# Designing a nanobody against a transglycosylase SLT domain

The target is a transglycosylase SLT domain-containing protein from Devosiaceae.

Target sequence: MTPAQRSVVWQNLFIALTRFESNYIPTVSFNETDFDPRLVERNGDPVISRGLLQISIGSANGYMCRIEDAQQLHDPETNLRCAVRIASRWVQRDGVITGGTAGAWRGMARYWSPFRRDDSRNSIMQSVRSSPGC

Starting nanobody, numbered sequentially along the chain: EVQLVESGGGLVQAGGSLRLFCAASGFTVDDYFMAWLRQAPGKRREWVALITPFDTTDYADSVKDRFTISRDNAKNTVSLQMNSLKPEDTAIYFCAREDRGAYDLWGQGTQVTVSS

Here is the predicted structure of the unmutated complex.
């Protein structure tokens, strides 16, 4: 693939993923701790998934996204930049965009649950396969 | 079956050192963010230290420069070296596996008691 074709593949990938995570709404939040009380931030606060790719501040900073204020994750550019960092770290390590099964997820499936379900994963990957040059 | 088992807790005098171990089975520790947490009597469980699959570490301010988290991939263990212990470090220490900012597997805990 050319660099331009790779860029289109990544754009289509994140567009499809964003639909599943937030329906493109950068202001959405989801309180993960309400559904699983074991989930806490380092300071004891609830874990709240925020923005386009539903990223929490504690996990963001585990990937060195350097988010000082959790509300920054509602900014679309900040959220997407962190999402790309998370995806790149796992795709580089695992050599695949997505793969694996429960207990052994690979690539982007390590972070985003739409890659862990057959229907949503297939929908996302079909969007990627429809990209020019594929 | 996935499991975490802590060991190495005990009684130690203030200023002393202790090393905790967390043995994992059913999964590979270098595939996950691994953490130590602790819970003192009558208090909420608090995060202590984190080690990532990318070999980065982070610590709560209260233990920074005194505690060191490490991972042994050959033995499939995580450990916590605790130096310059204080009475306020007295707690049950838990090893936990983190998946996307969530702790989805816990050990039973090991008691650390620091006497003055």
């Amino acid at each position: 693939m050319t660099p331009a074709q790779r860029s289109v593949v990544w754009q289509n990938l994140f567009i499809a993923l964003t639909r599943f995570e937030s329906n493109y709404i950068p202001t959405v939040s989801f309180n993960e701790t309400d559904f699983d009380p074991r989930l806490v931030e380092r300071n004891g606060d609830p874990v709240i998934s925020r923005g386009l790719l539903q990223i929490s501040i504690g996990s963001a900073n585990g990937y060195m996204c350097r988010i000082e204020d959790a509300q920054q994750l509602h900014d679309p550019e900040t959220n997407l930049r962190c999402a790309v960092r998370i995806a790149s770290r796992w795709v580089q390590r695992d050599g695949v965009i997505t793969g694996g099964t429960a207990g052994a997820w690979r690539g982007m499936a390590r972070y985003w649950s739409p890659f862990r379900r057959d229907d949503s994963r297939n929908s996302i990957m079909q969007s990627v396969r429809s990209s020019p040059g594929c | 079956e996935v499991q975490l088992v802590e060991s190495g807790g005990g009684l130690v005098q203030a200023g002393g050192s202790l090393r905790l171990f967390c043995a994992a089975s059913g999964f590979t520790v270098d595939d996950y963010f691994m953490a130590w947490l602790r819970q003192a009597p009558g208090k909420r469980r608090e995060w202590v230290a984190l080690i990532t699959p990318f070999d980065t570490t982070d610590y709560a301010d209260s233990v920074k420069d005194r505690f060191t988290i490490s991972r042994d991939n050959a033995k499939n263990t995580v450990s916590l070296q605790m130096n310059s212990l204080k009475p306020e470090d007295t707690a049950i220490y838990f090893c936990a596996r983190e998946d996307r900012g969530a702790y989805d597997l816990w050990g039973q805990g090991t008691q650390v008691t620091v006497s003055s």

All structures and binding effects described here are predicted by computation, not measured.

1. The binder's Asp30, in CDR1, holds target Arg93 through a salt bridge and a backbone hydrogen bond. Is Asp30 to Thr likely to make the binder stickier? No, binding is likely about unchanged. Threonine loses the salt bridge but keeps the backbone bond, so the charge seems dispensable here. The starting design remains the current lead.

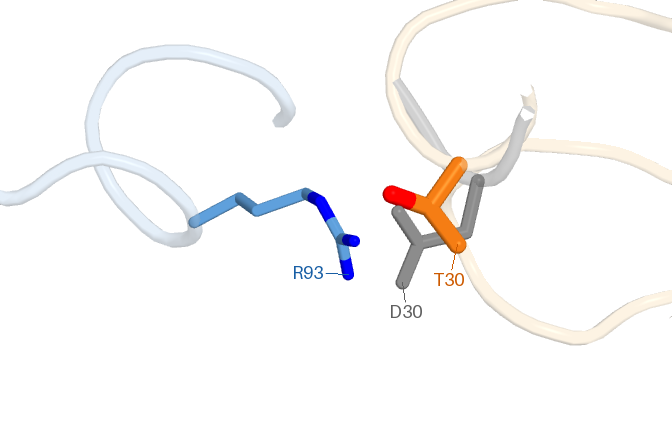
Asp30 to Thr beside target Arg93, with the old side chain in gray, the new one in orange and target residues in blue. The close-ups each come from a single predicted structure, whose polar contacts are dashed; the discussion ignores those that don't recur across predictions.

2. The binder's Asp104, in CDR3, only grazes target Arg38. Does Asp104 to Tyr raise, lower or preserve binding? It roughly preserves predicted binding. The tyrosine hydrogen-bonds to target Asp36 and lies against Arg38 and Leu39, while binder Arg44 gains a salt bridge with target Asp45. These extra contacts bring no clear benefit, and Asp104 stays.

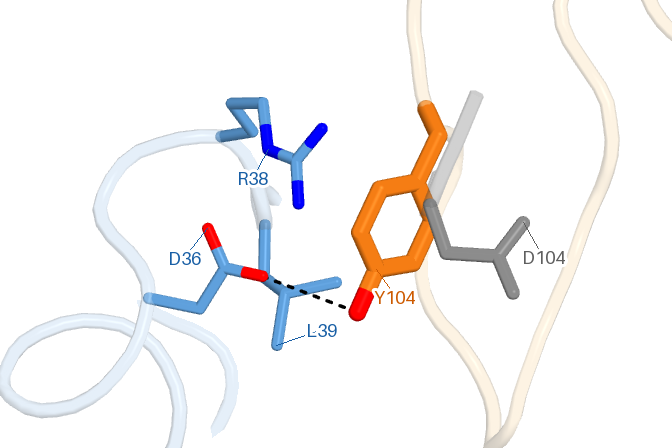
Asp104 to Tyr near target Asp36, Arg38 and Leu39, with the old binder laid onto the new pose.

3. The binder's Asp31, in CDR1, forms salt bridges with target Arg93, Arg106 and Arg110, and its backbone also bonds to Arg110. Is Asp31 to Ile a help, a hindrance or neither? It is a large predicted hindrance, and the mutant has no reliable docked structure. A hydrophobic side chain cannot pair with this cluster of positive charges, which probably explains the loss. Asp31 stays.

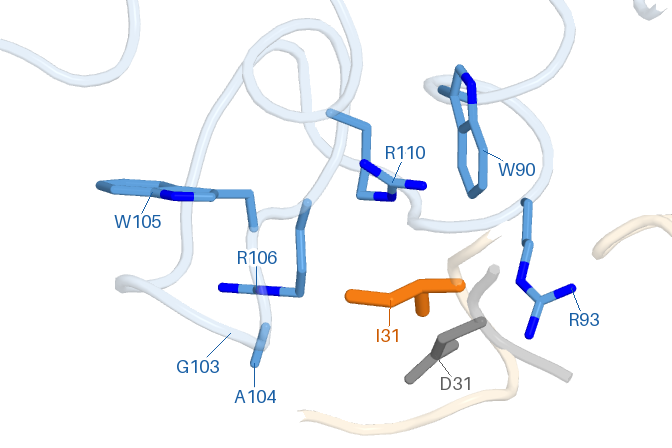
Asp31 to Ile, with target Trp90, Arg93, Arg106 and Arg110 among the residues drawn.

4. The binder's Phe54, in CDR2, rests against target Tyr63, Arg89 and Trp90. How would Phe54 to Tyr change engagement with the target? It weakens predicted engagement and is dropped. The binder can no longer be placed with confidence, so the cause is uncertain, but this largely aromatic patch may lack room or a polar partner for the added hydroxyl.

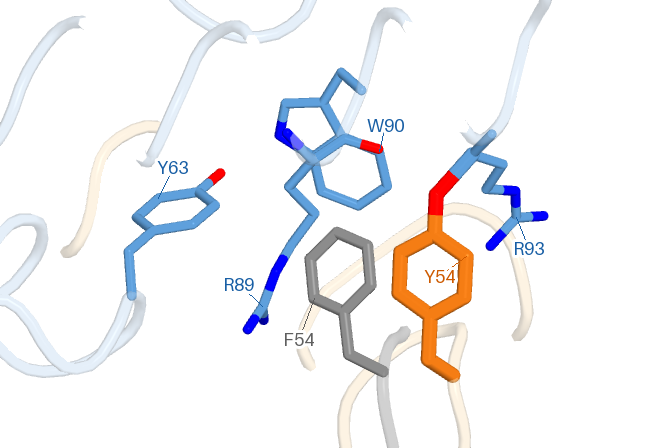
Phe54 to Tyr beside target Tyr63, Arg89, Trp90 and Arg93.

5. The binder's Asp58, in CDR2, forms a salt bridge with target Arg42, while its Tyr103, in CDR3, brushes target Arg38, Leu39 and Val40. Is Asp58 to Ser together with Tyr103 to Ile bad news for binding? No, it is predicted to be good news, and this mutant becomes the current lead. Ser58 makes no lasting contact, but Ile103 nestles against target Val40 and Arg42 and bonds to Val40 backbone to backbone. Binder Leu50 and Glu98 now meet Arg42, with Glu98 supplying a salt bridge, while binder Asp31 loses its bridge to target Arg110. A closer fit to the target loop may explain the gain, though neither substitution can be credited alone.

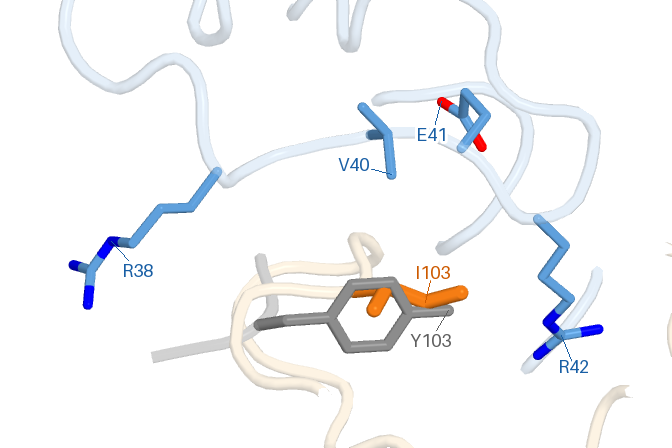
Tyr103 to Ile beside target Arg38, Val40, Glu41 and Arg42.

6. The binder's Phe33, in CDR1, sits against target Gly62 and Tyr63. Is Phe33 to Tyr likely to make the binder stickier? No, it is likely less sticky, so Phe33 stays. Tyrosine keeps the packing and adds a hydrogen bond to the backbone of Gly62, so the contacts do not explain the decline. Burying the hydroxyl may cost more than any bond repays.

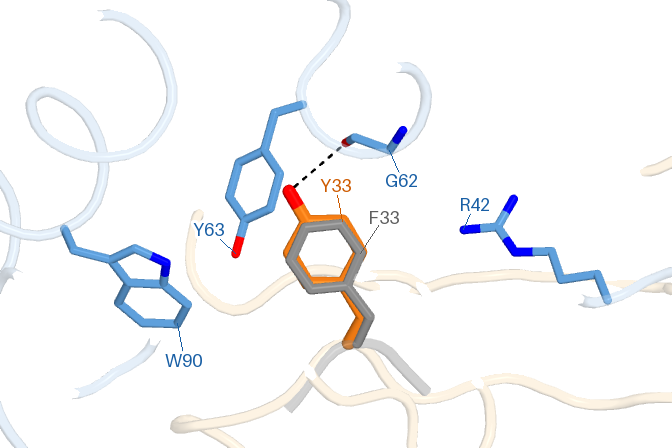
Phe33 to Tyr near target Arg42, Gly62, Tyr63 and Trp90.

7. The binder's Tyr32, in CDR1, makes only slight contact with target Arg110. Does Tyr32 to Glu raise, lower or preserve binding? It lowers predicted binding and is not kept. Glutamate forms a salt bridge with Arg110, binder Phe33 reaches target Trp90, and binder Arg44 pairs with target Asp45. However, binder Asp30 loses its backbone bond to target Arg93, and Leu50 comes away from target Arg42. The tyrosine may help to hold CDR1 in shape.

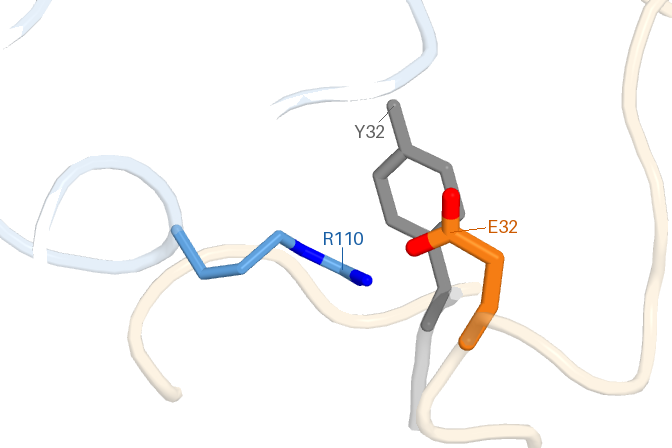
Tyr32 to Glu beside target Arg110.

8. In the current lead, Asp31 pairs with target Arg93 and bonds through its backbone to Arg110. Binder Phe33 lies on target Gly62 and Tyr63, and binder Ile103 meets target Val40 and Arg42. Is the combination of Asp31 to Phe, Phe33 to Trp and Ile103 to Phe a help, a hindrance or neither? It is a severe predicted hindrance, with no trustworthy pose, and is discarded. Losing the acid at 31 could be enough, as mutant 3 suggests, but the larger rings may also crowd the interface.

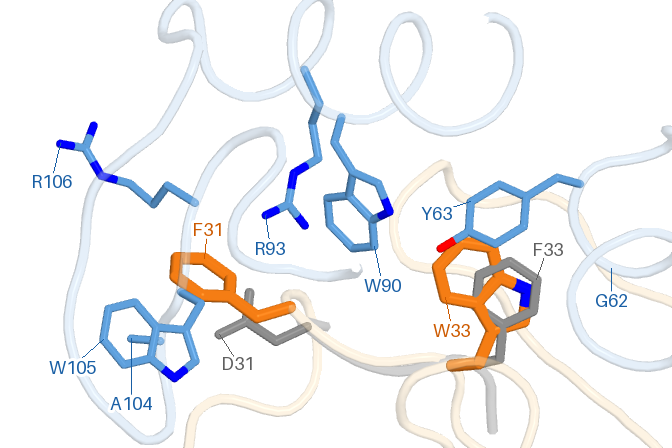
Asp31 to Phe and Phe33 to Trp, with target Gly62, Tyr63, Trp90, Arg93 and Arg106 among the residues drawn.

9. The binder's Phe54 now contacts target Arg93 as well as Tyr63, Arg89 and Trp90, while its Asp99, in CDR3, skims target Arg110 and Arg116. How would Phe54 to Ile with Asp99 to Tyr change engagement? The pair greatly weakens predicted engagement, leaves the pose uncertain and is dropped. A branched side chain may be a poor replacement for the flat ring at 54, but this mutant cannot separate the two effects.

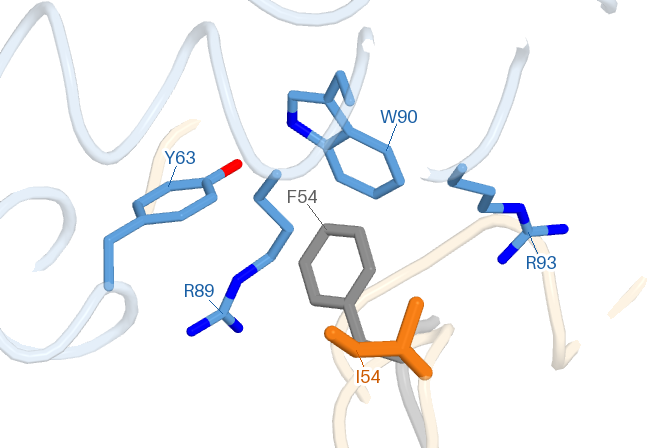
Phe54 to Ile beside target Tyr63, Arg89, Trp90 and Arg93.

10. The binder's Asp31 still has its salt bridge to target Arg93 and its backbone bond to Arg110. Is Asp31 to Lys bad news for binding? Yes, the prediction is bad news, and Asp31 stays. The backbone bond survives, but lysine puts a positive charge near Arg93, and binder Glu98 no longer packs against target Arg42. Losing the acid again seems costly, although charge alone does not explain why lysine does less harm than isoleucine did in the starting design.

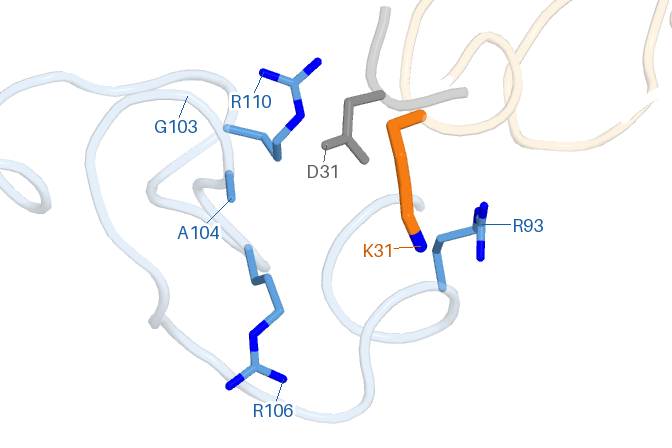
Asp31 to Lys near target Arg93, Gly103, Ala104, Arg106 and Arg110.

11. The binder's Leu50, in CDR2, leans on target Arg42. Is Leu50 to Ser likely to make the binder stickier? Yes, it is likely stickier, and Ser50 joins the current lead. Serine replaces the packing with a hydrogen bond to Arg42. A small polar side chain probably suits the arginine's charged tip better than a bulky hydrophobic one.

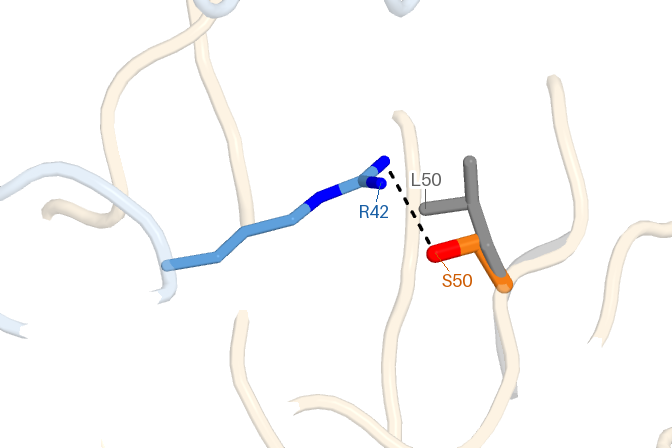
Leu50 to Ser beside target Arg42.

12. The binder's Asp30 bonds through its backbone to target Arg93, its Asp99 grazes target Arg110, and its Ala102, in CDR3, rests on target Leu39 and Val47. Do Asp30 to Trp, Asp99 to Tyr and Ala102 to Gly together raise, lower or preserve binding? They raise predicted binding, and all enter the current lead. Trp30 keeps the backbone bond and lies against Arg93, Tyr99 hydrogen-bonds to target Arg116, and Gly102 only brushes its neighbors. Binder Asp31 trades its backbone bond to Arg110 for a salt bridge, and binder Pro53 regains a backbone bond to Arg93. Aromatic residues often pair well with arginine, but the credit cannot be divided. Tyr99's presence here does make Ile54 the likelier culprit in mutant 9.

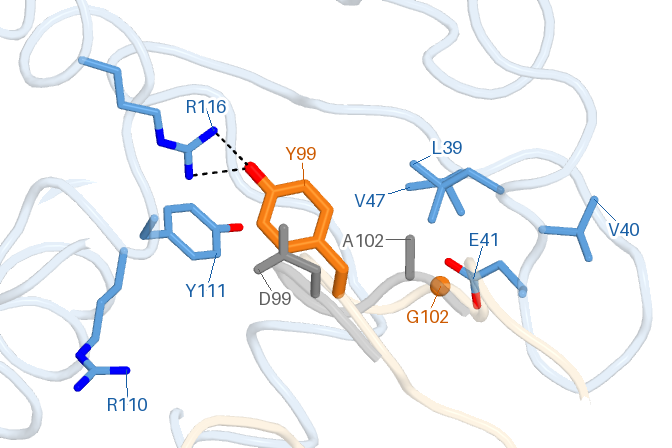
Ala102 to Gly and Asp99 to Tyr, with target Leu39, Val47, Arg110 and Arg116 among the residues drawn.

13. The binder's Asp31 now bridges target Arg93, Arg106 and Arg110, while its Thr52, in CDR2, lightly contacts target Gly62. Is Asp31 to Glu with Thr52 to Gly a help, a hindrance or neither? It is a major predicted hindrance, with no dependable pose, and is not kept. Glutamate retains the charge, so its extra length may fit poorly, or glycine may loosen CDR2. Either substitution could be responsible.

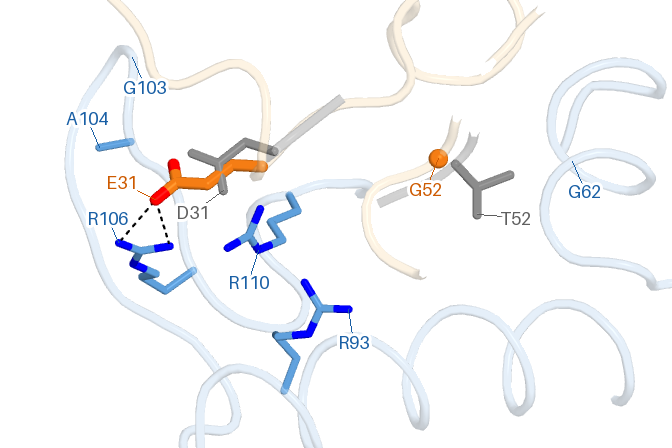
Asp31 to Glu and Thr52 to Gly, with target Gly62, Arg93, Arg106 and Arg110 among the residues drawn.

14. The binder's Phe33 still lies against target Gly62 and Tyr63. How would Phe33 to Tyr change engagement in the current lead? It sharply weakens predicted engagement and is dropped again. This time no convincing complex emerges. Together with mutant 6, this suggests that the site tolerates an added hydroxyl poorly.

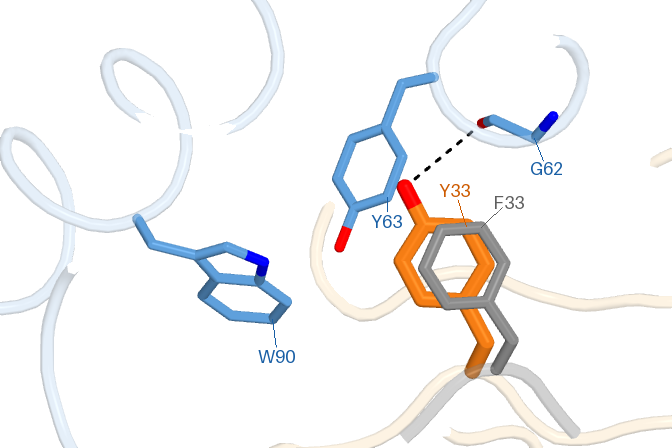
Phe33 to Tyr beside target Gly62, Tyr63 and Trp90.

15. The binder's Thr28, in CDR1, has no lasting contact with the target. Is Thr28 to Ala bad news for binding? No, it is predicted to be good news, and this mutant becomes the current lead. Alanine makes no steady contact either, but binder Asp31 now packs against target Arg110 and recovers its backbone bond there. Binder Leu37, Arg44 and Pro53 lose contacts with target Arg42, Asn43 and Arg93, respectively. The contacts offer no clear explanation, though CDR1 may settle differently.

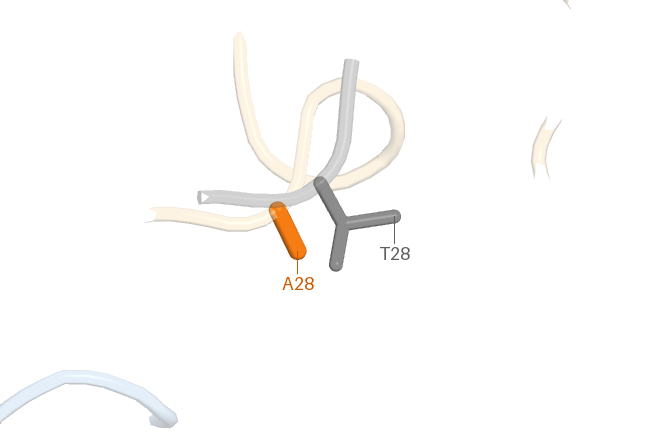
Thr28 to Ala, with no target residue close enough to be drawn.

16. The binder's Gly102 lies lightly against target Leu39, Val40, Glu41 and Val47. Is Gly102 to Thr likely to make the binder stickier? No, it is likely far less sticky, so Gly102 stays. Threonine packs against Val47, and binder Leu37 and Arg44 gain contacts with target Arg42 and Asp45. However, binder Arg100 loses its hydrogen bonds to target Ser49 and Ser56. Where alanine and glycine fit, a branched side chain probably displaces CDR3.

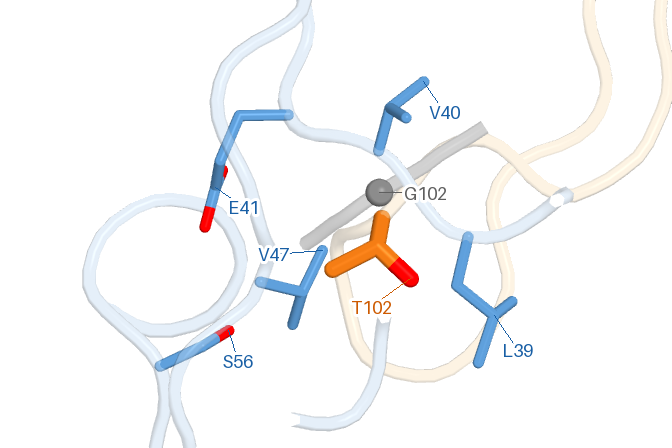
Gly102 to Thr near target Leu39, Val40, Glu41, Val47 and Ser56.

The best design overall is mutant 15, which carries Ala28, Trp30, Ser50, Ser58, Tyr99, Gly102 and Ile103. It has a confidently modelled interface and is predicted to bind far better than the starting nanobody.

Final sequence: EVQLVESGGGLVQAGGSLRLFCAASGFAVWDYFMAWLRQAPGKRREWVASITPFDTTSYADSVKDRFTISRDNAKNTVSLQMNSLKPEDTAIYFCAREYRGGIDLWGQGTQVTVSS

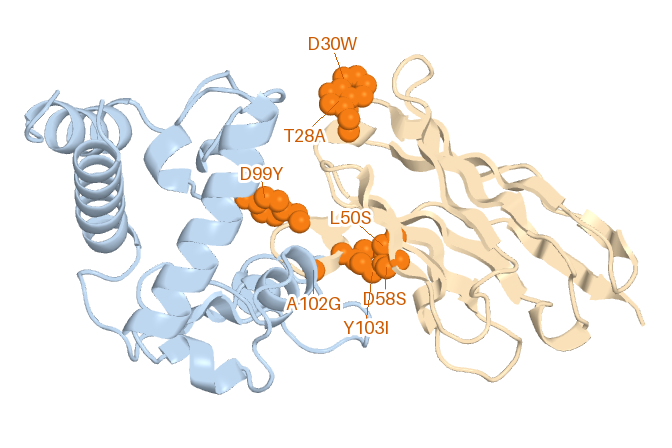
The final complex, with the target in pale blue, the binder in pale orange and side chains that differ from the start as orange spheres.

Against this arginine-rich surface, the predictions favor aspartate at binder position 31, facing target Arg93 and Arg110. They favor phenylalanine at 33, on target Gly62 and Tyr63, and at 54, on target Tyr63, Arg89, Trp90 and Arg93. Around target Arg42 they favor a small hydrogen-bonding serine at 50, alongside the binder's Trp47, Glu98 and Ile103, whose backbone also pairs with target Val40.

In CDR3, the modelled interface relies on Arg100, which was never varied. It forms a salt bridge with target Glu32, packs against Tyr111 and hydrogen-bonds to Ser49, Gln54, Ser56, Ser59 and Tyr111. The predictions favor a very small residue nearby at 102, and support Trp30 and Tyr99 as part of a combination with Gly102. They also favor Ala28, whose effect appears indirect.

The predictions argue against hydrophobic or positive side chains at 31, glutamate in place of Tyr32, tyrosine at 33 or 54, and threonine at 102. An added salt bridge or hydrogen bond is not enough to improve predicted binding, especially when existing contacts are lost along the way.